Scientist: The target is the Escherichia coli protein FimF: LAADSTITIRGYVRDNGCSVAAESTNFTVDLMENAAKQFNNIGATTPVVPFRILLSPCGNAVSAVKVGFTGVADSHNANLLALENTVSAASGLGIQLLNEQQNQIPLNAPSSALSWTTLTPGKPNTLNFYARLMATQVPVTAGHINATATFTLEYQ

The starting minibinder has 69 residues: DPSNRRPQDISAYPDDPGARILRASAIKYGDGTIRVSFLVEFRGQVAATSKTLPPGQREFEVDVLFPAQ

Predicted structure:
Amino acid sequence: LAADSTITIRGYVRDNGCSVAAESTNFTVDLMENAAKQFNNIGATTPVVPFRILLSPCGNAVSAVKVGFTGVADSHNANLLALENTVSAASGLGIQLLNEQQNQIPLNAPSSALSWTTLTPGKPNTLNFYARLMATQVPVTAGHINATATFTLEYQ
Amino acid sequence: DPSNRRPQDISAYPDDPGARILRASAIKYGDGTIRVSFLVEFRGQVAATSKTLPPGQREFEVDVLFPAQ
């Protein structure tokens, strides 16, 4: 009988990504309910609410990341995240997602439509965003604001 | 969090020219550790191996055993 054979695999890993910090893997952004009267025309918005995604730890070879958001799009404006359709839900509104520069991040966007955010290698990185309500129909009906999106990360 | 896993680029080679790496992967976890995994063929036999690298370690040596039948 032949003896056992041992093969050694050698190599290295390029450390070009980050872990998502535990507090950022699943979180809630509170947009607060708004009175219907503050939405006088399609495209009217509430003030922005900031939120962030913490990436830690990050590898020494990281350089940049593209962040996208996926979810159910508003039926009147596909760039916006739709509210859940319940009897108590507000109507005539979608959720607009914005990058740190307060430019719109289209929901369900392809990679070519997303921008690179520079990362600092070997250190924690915070990704800053904003969300706000936007009228997609008038009049807006007051109610609960509830929606879910998933974020995606693509490293350079 | 199970969703806090990221694929990493990997370069790997066996120490014997008769061995072939059929699959190789590296996954970084939230605690900074990296699991490298390989499926290797040697002399008609296939075996798998893996190793968890501590945070900060990038180079690896991982053994795979092909037992006698």
């Amino acid at each position: 009988l032949a003896a056992d054979s041992t093969i050694t695999i050698r190599g290295y890993v390029r450390d070009n990504g980050c872990s998502v910090a535990a507090e950022s893997t699943n979180f809630t952004v509170d947009l607060m309910e708004n009175a219907a009267k503050q939405f006088n025309n399609i495209g009217a918005t509430t003030p922005v609410v900031p939120f962030r995604i913490l990436l830690s730890p990050c590898g020494n070879a990281v350089s940049a990341v593209k962040v996208g958001f996926t979810g159910v799009a508003d039926s009147h404006n596909a760039n916006l995240l739709a509210l859940e359709n319940t009897v108590s839900a507000a109507s005539g509104l979608g959720i607009q997602l914005l990058n740190e520069q307060q430019n719109q991040i289209p929901l369900n966007a392809p990679s070519s439509a997303l921008s690179w955010t520079t990362l600092t290698p070997g250190k924690p990185n915070t990704l800053n965003f904003y969300a706000r309500l936007m009228a997609t129909q008038v009049p807006v009906t007051a109610g609960h604001i509830n929606a879910t999106a998933t974020f995606t990360l693509e490293y350079q | 969090d199970p969703s806090n896993r990221r694929p990493q680029d990997i370069s790997a080679y066996p120490d014997d020219p008769g061995a072939r790496i059929l699959r190789a992967s590296a996954i970084k976890y939230g605690d900074g550790t990296i699991r490298v995994s390989f499926l290797v063929e040697f002399r008609g036999q296939v075996a798998a191996t893996s190793k968890t690298l501590p945070p900060g370690q990038r180079e690896f040596e991982v053994d795979v055993l092909f037992p006698a039948q």

Where do they meet?

Colleague: Mainly along target residues 3 to 15, most of which form a strand. Binder strands 1 and 5 hydrogen-bond to its backbone, while nonpolar side chains cover target I7, I9 and V13. Every structure and binding outcome here is computed rather than measured.

Scientist: What does Q to G at binder position 8 do?

Colleague: It is predicted to be helpful, and this design becomes the parent. Binder Q8, in a loop, rests against target V13, whereas glycine only grazes the target. Nearby, binder R5, P7 and D9 gain contacts with target S19, Y155 and N16 respectively. Glycine's flexibility may let the loop settle closer.

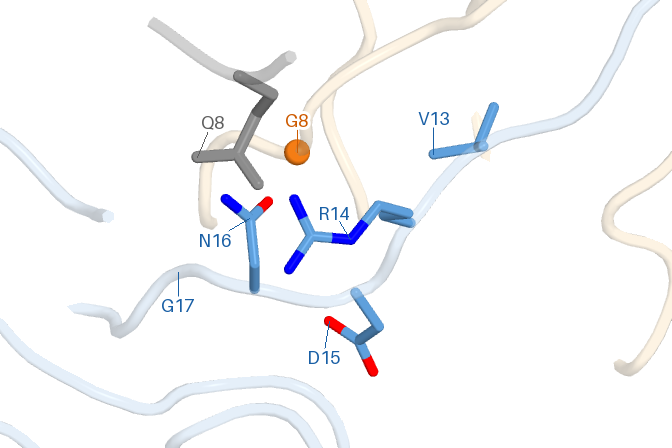
Q to G at position 8 beside target V13 to G17, with the old side chain gray, the new one orange and target residues blue. Here and below, any dashes link polar atoms that lie close in one sampled model; the text counts only contacts that most of the models share.

Scientist: And V to S at position 64 with P to R at 67?

Colleague: Predicted affinity is far lower, so the parent stays. Binder V64, in strand 5, pairs with the backbone of target I7, and loop residue P67 brushes target D4. The mutant cannot be placed reliably. Serine may weaken the strand, but neither mutation is tested alone.

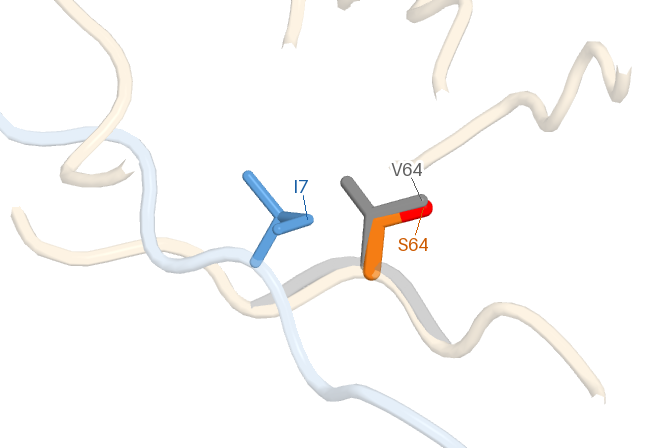
V to S at position 64 near target I7, with the old binder overlaid on the new pose.

Scientist: What about D to S at position 15 with F to Y at 66?

Colleague: That pair is predicted to be harmful and is dropped. In the parent, loop residue D15 hydrogen-bonds to target T8, while F66 in strand 5 pairs with target S5 and covers I7. No trustworthy pose emerges to show which change matters.

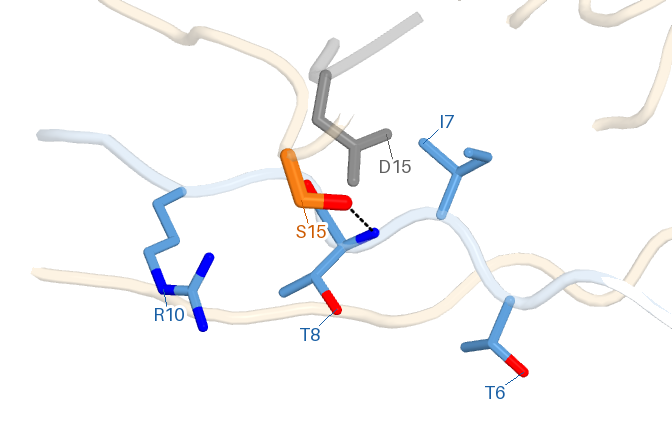
D to S at position 15, with target T6, I7, T8 and R10.

Scientist: How does Y to E at position 13 fare?

Colleague: Predicted affinity is higher, and the mutation is kept. Either residue in this strand 1 position bonds to target R10 through the backbone. Glutamate may suit the arginine's positive charge, but no salt bridge appears, so the contacts leave the gain unexplained.

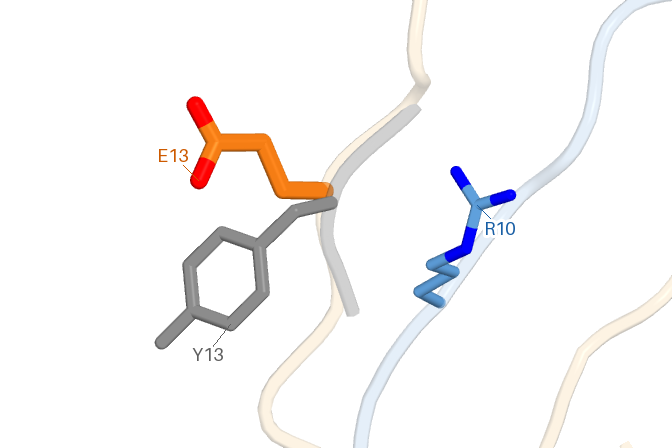
Y to E at position 13 beside target R10.

Scientist: Take S to L at position 3 with R to P at 5.

Colleague: Together they are predicted to be helpful, giving a new parent. Neither new loop residue holds the target steadily, and binder R5's backbone bond to target S19 disappears. Elsewhere, binder D9 meets target Y155, and binder L22 reaches target P110 and S111. The benefit seems indirect and could come from either mutation.

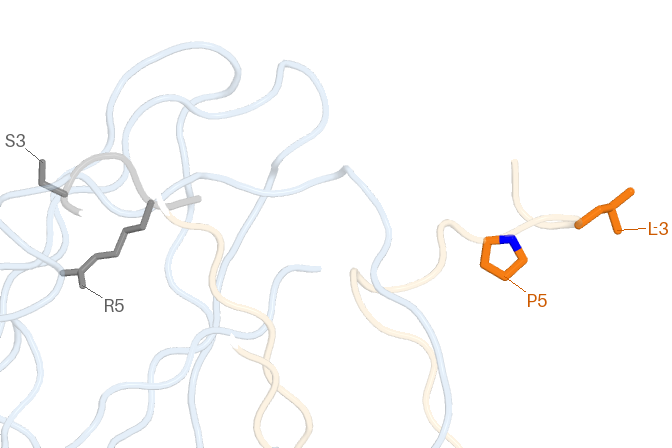
S to L at position 3 and R to P at 5, with the old binder overlaid on the new pose and no target residue close enough to draw.

Scientist: What of K to N at position 28, E to K at 61 and D to T at 63?

Colleague: This design has lower predicted affinity and is set aside. Binder position 28, in strand 2, loses its salt bridge to target D15. In strand 5, K61 puts a positive charge beside target R10 where a salt bridge was, and position 63 loses its hydrogen bond to target T8. Any of these could contribute.

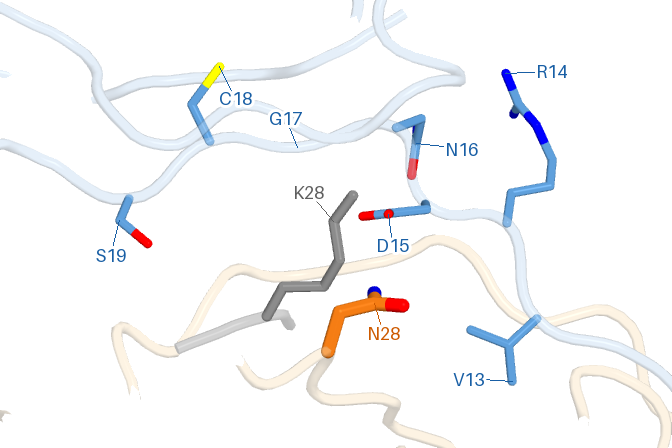
K to N at position 28, with target V13 to S19.

Scientist: And S to G at position 11, I to V at 27 and Y to Q at 29?

Colleague: They are predicted to be very harmful, and none is kept. Binder G11 retains the backbone bond to target Y12 but no longer nestles against it. In strand 2, V27 loses target T152, and Q29 loses target V20. Less buried surface and a floppier strand 1 are plausible causes.

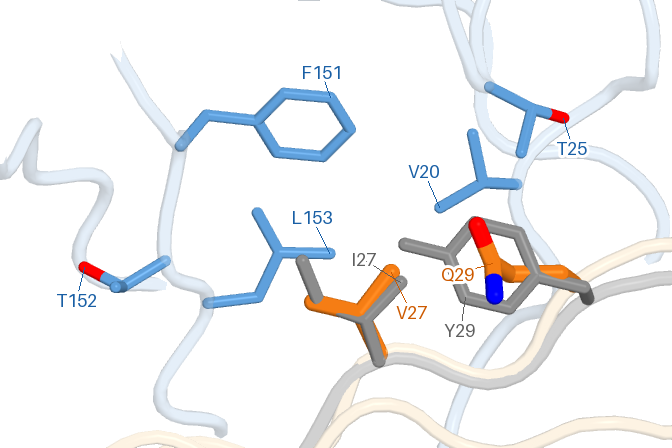
I to V at position 27 and Y to Q at 29, with target V20, T25 and F151 to L153.

Scientist: What happens with A to G at position 12 and P to L at 14?

Colleague: Predicted affinity is much lower, and the parent stands. Both original strand 1 residues only skim the target. Binder L14 now presses against target I7 and I9, but contacts with target P110, S111 and Y155 vanish elsewhere. Both mutations add backbone freedom, which may unsettle the strand.

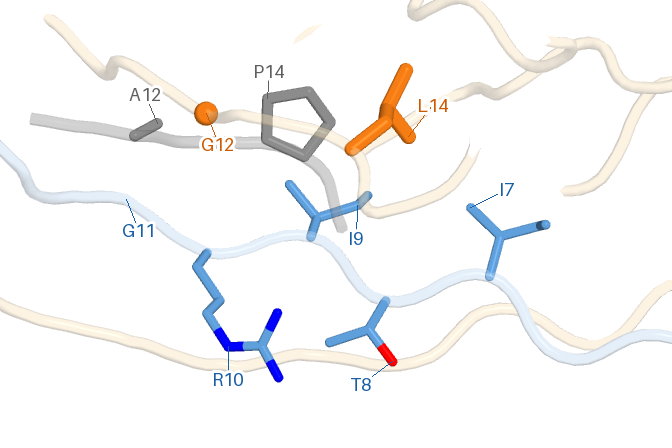
A to G at position 12 and P to L at 14, along target I7 to G11.

Scientist: How about S to E at position 11?

Colleague: It is predicted to be harmful, so the parent keeps serine. Glutamate preserves the contacts with target Y12 and adds a salt bridge to target R14, while binder A68 loses target A3. These contacts do not readily explain the decline.

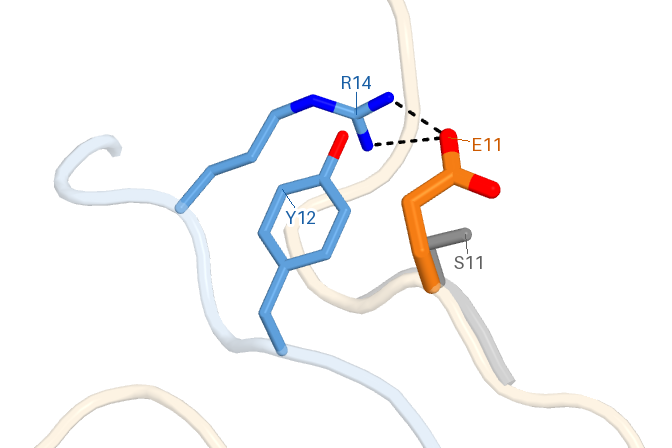
S to E at position 11, with target Y12 and R14.

Scientist: And G back to Q at position 8?

Colleague: The reversal lowers predicted affinity, and glycine stays. Binder G8 makes a backbone hydrogen bond to target R14, whereas glutamine engages target N16, Y155 and Q156. Binder I10 also leaves target V13, suggesting a less suitable loop arrangement.

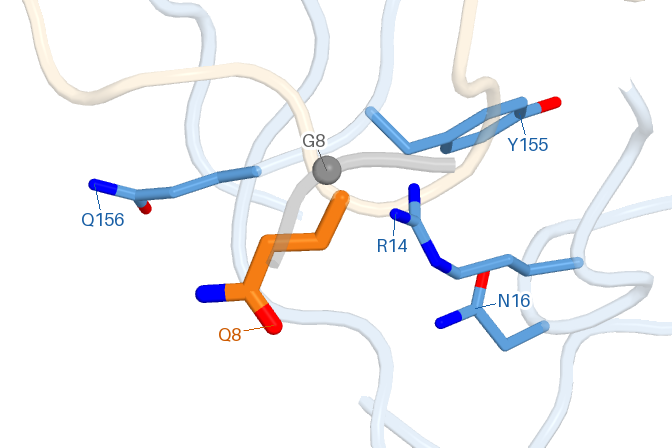
G to Q at position 8, with target R14, N16, Y155 and Q156.

Scientist: What does Y to Q at position 29 do alone?

Colleague: It is predicted to be harmful and is discarded. The binder's tyrosine lies against target V20 and T25, while glutamine reaches only T25. An aromatic ring probably covers the nonpolar valine better than an amide can.

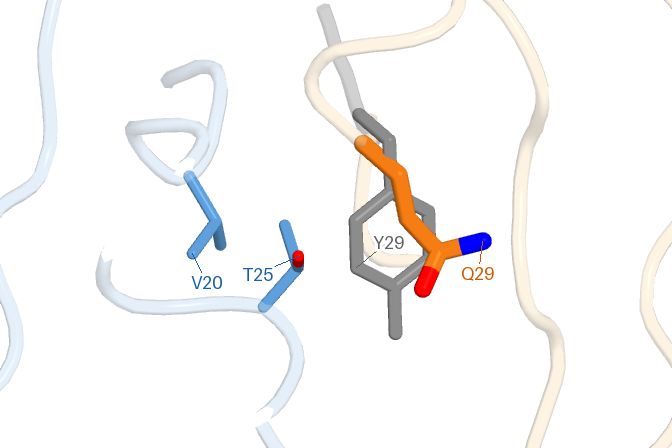
Y to Q at position 29, with target V20 and T25.

Scientist: Consider S to E at position 11, K to R at 28 and G to A at 30.

Colleague: Predicted affinity is higher, making this the parent. Binder E11 again forms a salt bridge with target R14. Binder R28 gives up lysine's bridge to target D15, but hydrogen-bonds to the backbone of target R14 and lies along G17 to S19. Binder loop position 30 still only brushes target V20. Since E11 alone is predicted to be harmful, the gain presumably needs one or both of its companions.

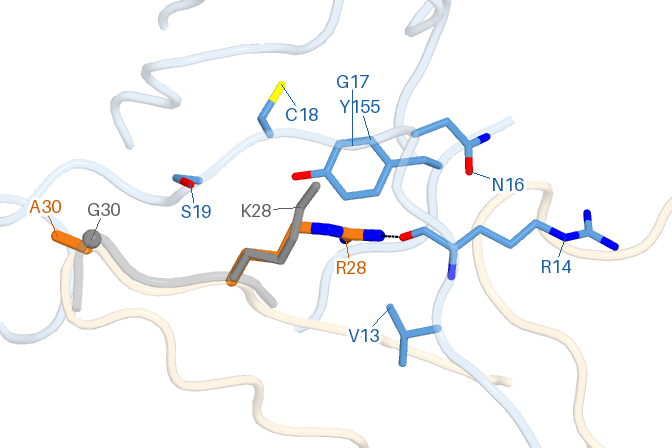
K to R at position 28 and G to A at 30, with target V13, R14, N16 to S19 and Y155.

Scientist: What about P to K at position 7?

Colleague: It is predicted to be harmless, with no clear gain, so the parent is unchanged. This loop position trades contact with target E154 for a backbone hydrogen bond to target R14. Gains and losses may roughly cancel.

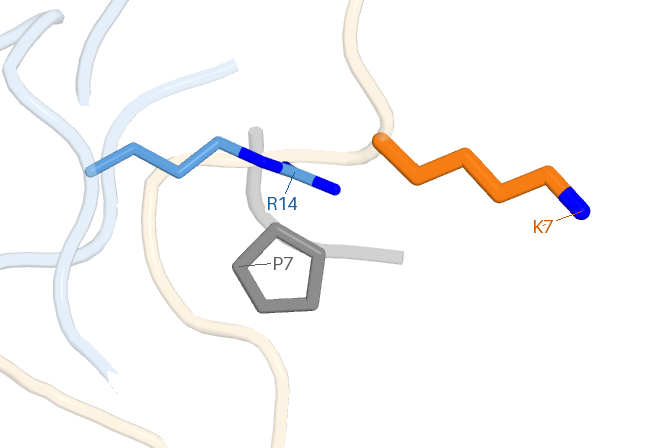
P to K at position 7 near target R14, with the old binder overlaid on the new pose.

Scientist: And G to Y at position 8?

Colleague: Predicted affinity is far lower, so glycine remains. Tyrosine keeps the backbone bond to target R14 but loses those to N16 and Y155. As with glutamine, a larger side chain seems to prevent the loop shape that glycine allows.

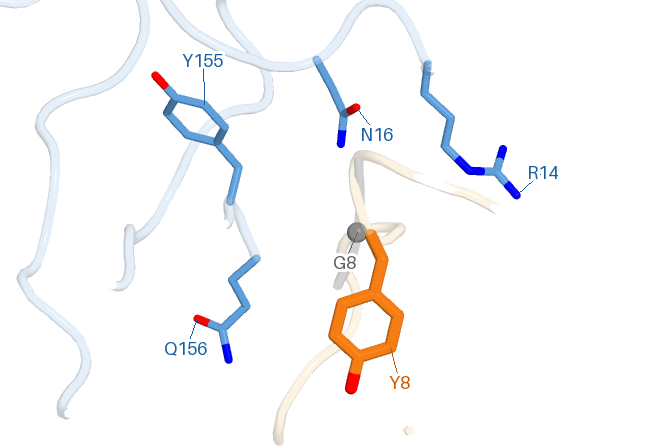
G to Y at position 8, with target R14, N16, Y155 and Q156.

Scientist: Which design comes out best overall?

Colleague: The one carrying L3, P5, G8, E11, E13, R28 and A30: DPLNPRPGDIEAEPDDPGARILRASAIRYADGTIRVSFLVEFRGQVAATSKTLPPGQREFEVDVLFPAQ

Its predicted affinity is far higher than the starting design's, and its interface is modelled with confidence.

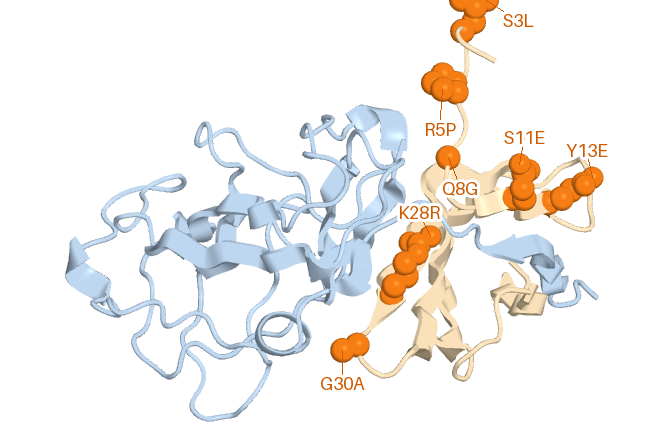
The whole final complex, with the target pale blue, the binder pale orange and side chains that differ from the start as orange spheres.

Scientist: So what does this target want from a binder?

Colleague: The predictions favor backbone pairing along target S5 to R14, through binder positions 9, 11, 13 and 15 on one side and 58, 60, 62, 64 and 66 on the other. Nonpolar binder residues, including I21, I34, F38, F42, F60, V64 and F66, cover target I7, I9 and V13. Binder strand 2 extends the interface to target V20, P110, S111 and F151 to E154.

On the binder, single mutations favor glycine at 8, glutamate over tyrosine at 13, and tyrosine over glutamine at 29. Combined mutations suggest, less certainly, arginine at 28 and an acidic residue at 61 facing target R10. The predictions argue against bulk at binder position 8, and tentatively against loosening the paired strands or placing positive charge beside target R10. An added salt bridge alone does not guarantee higher predicted affinity.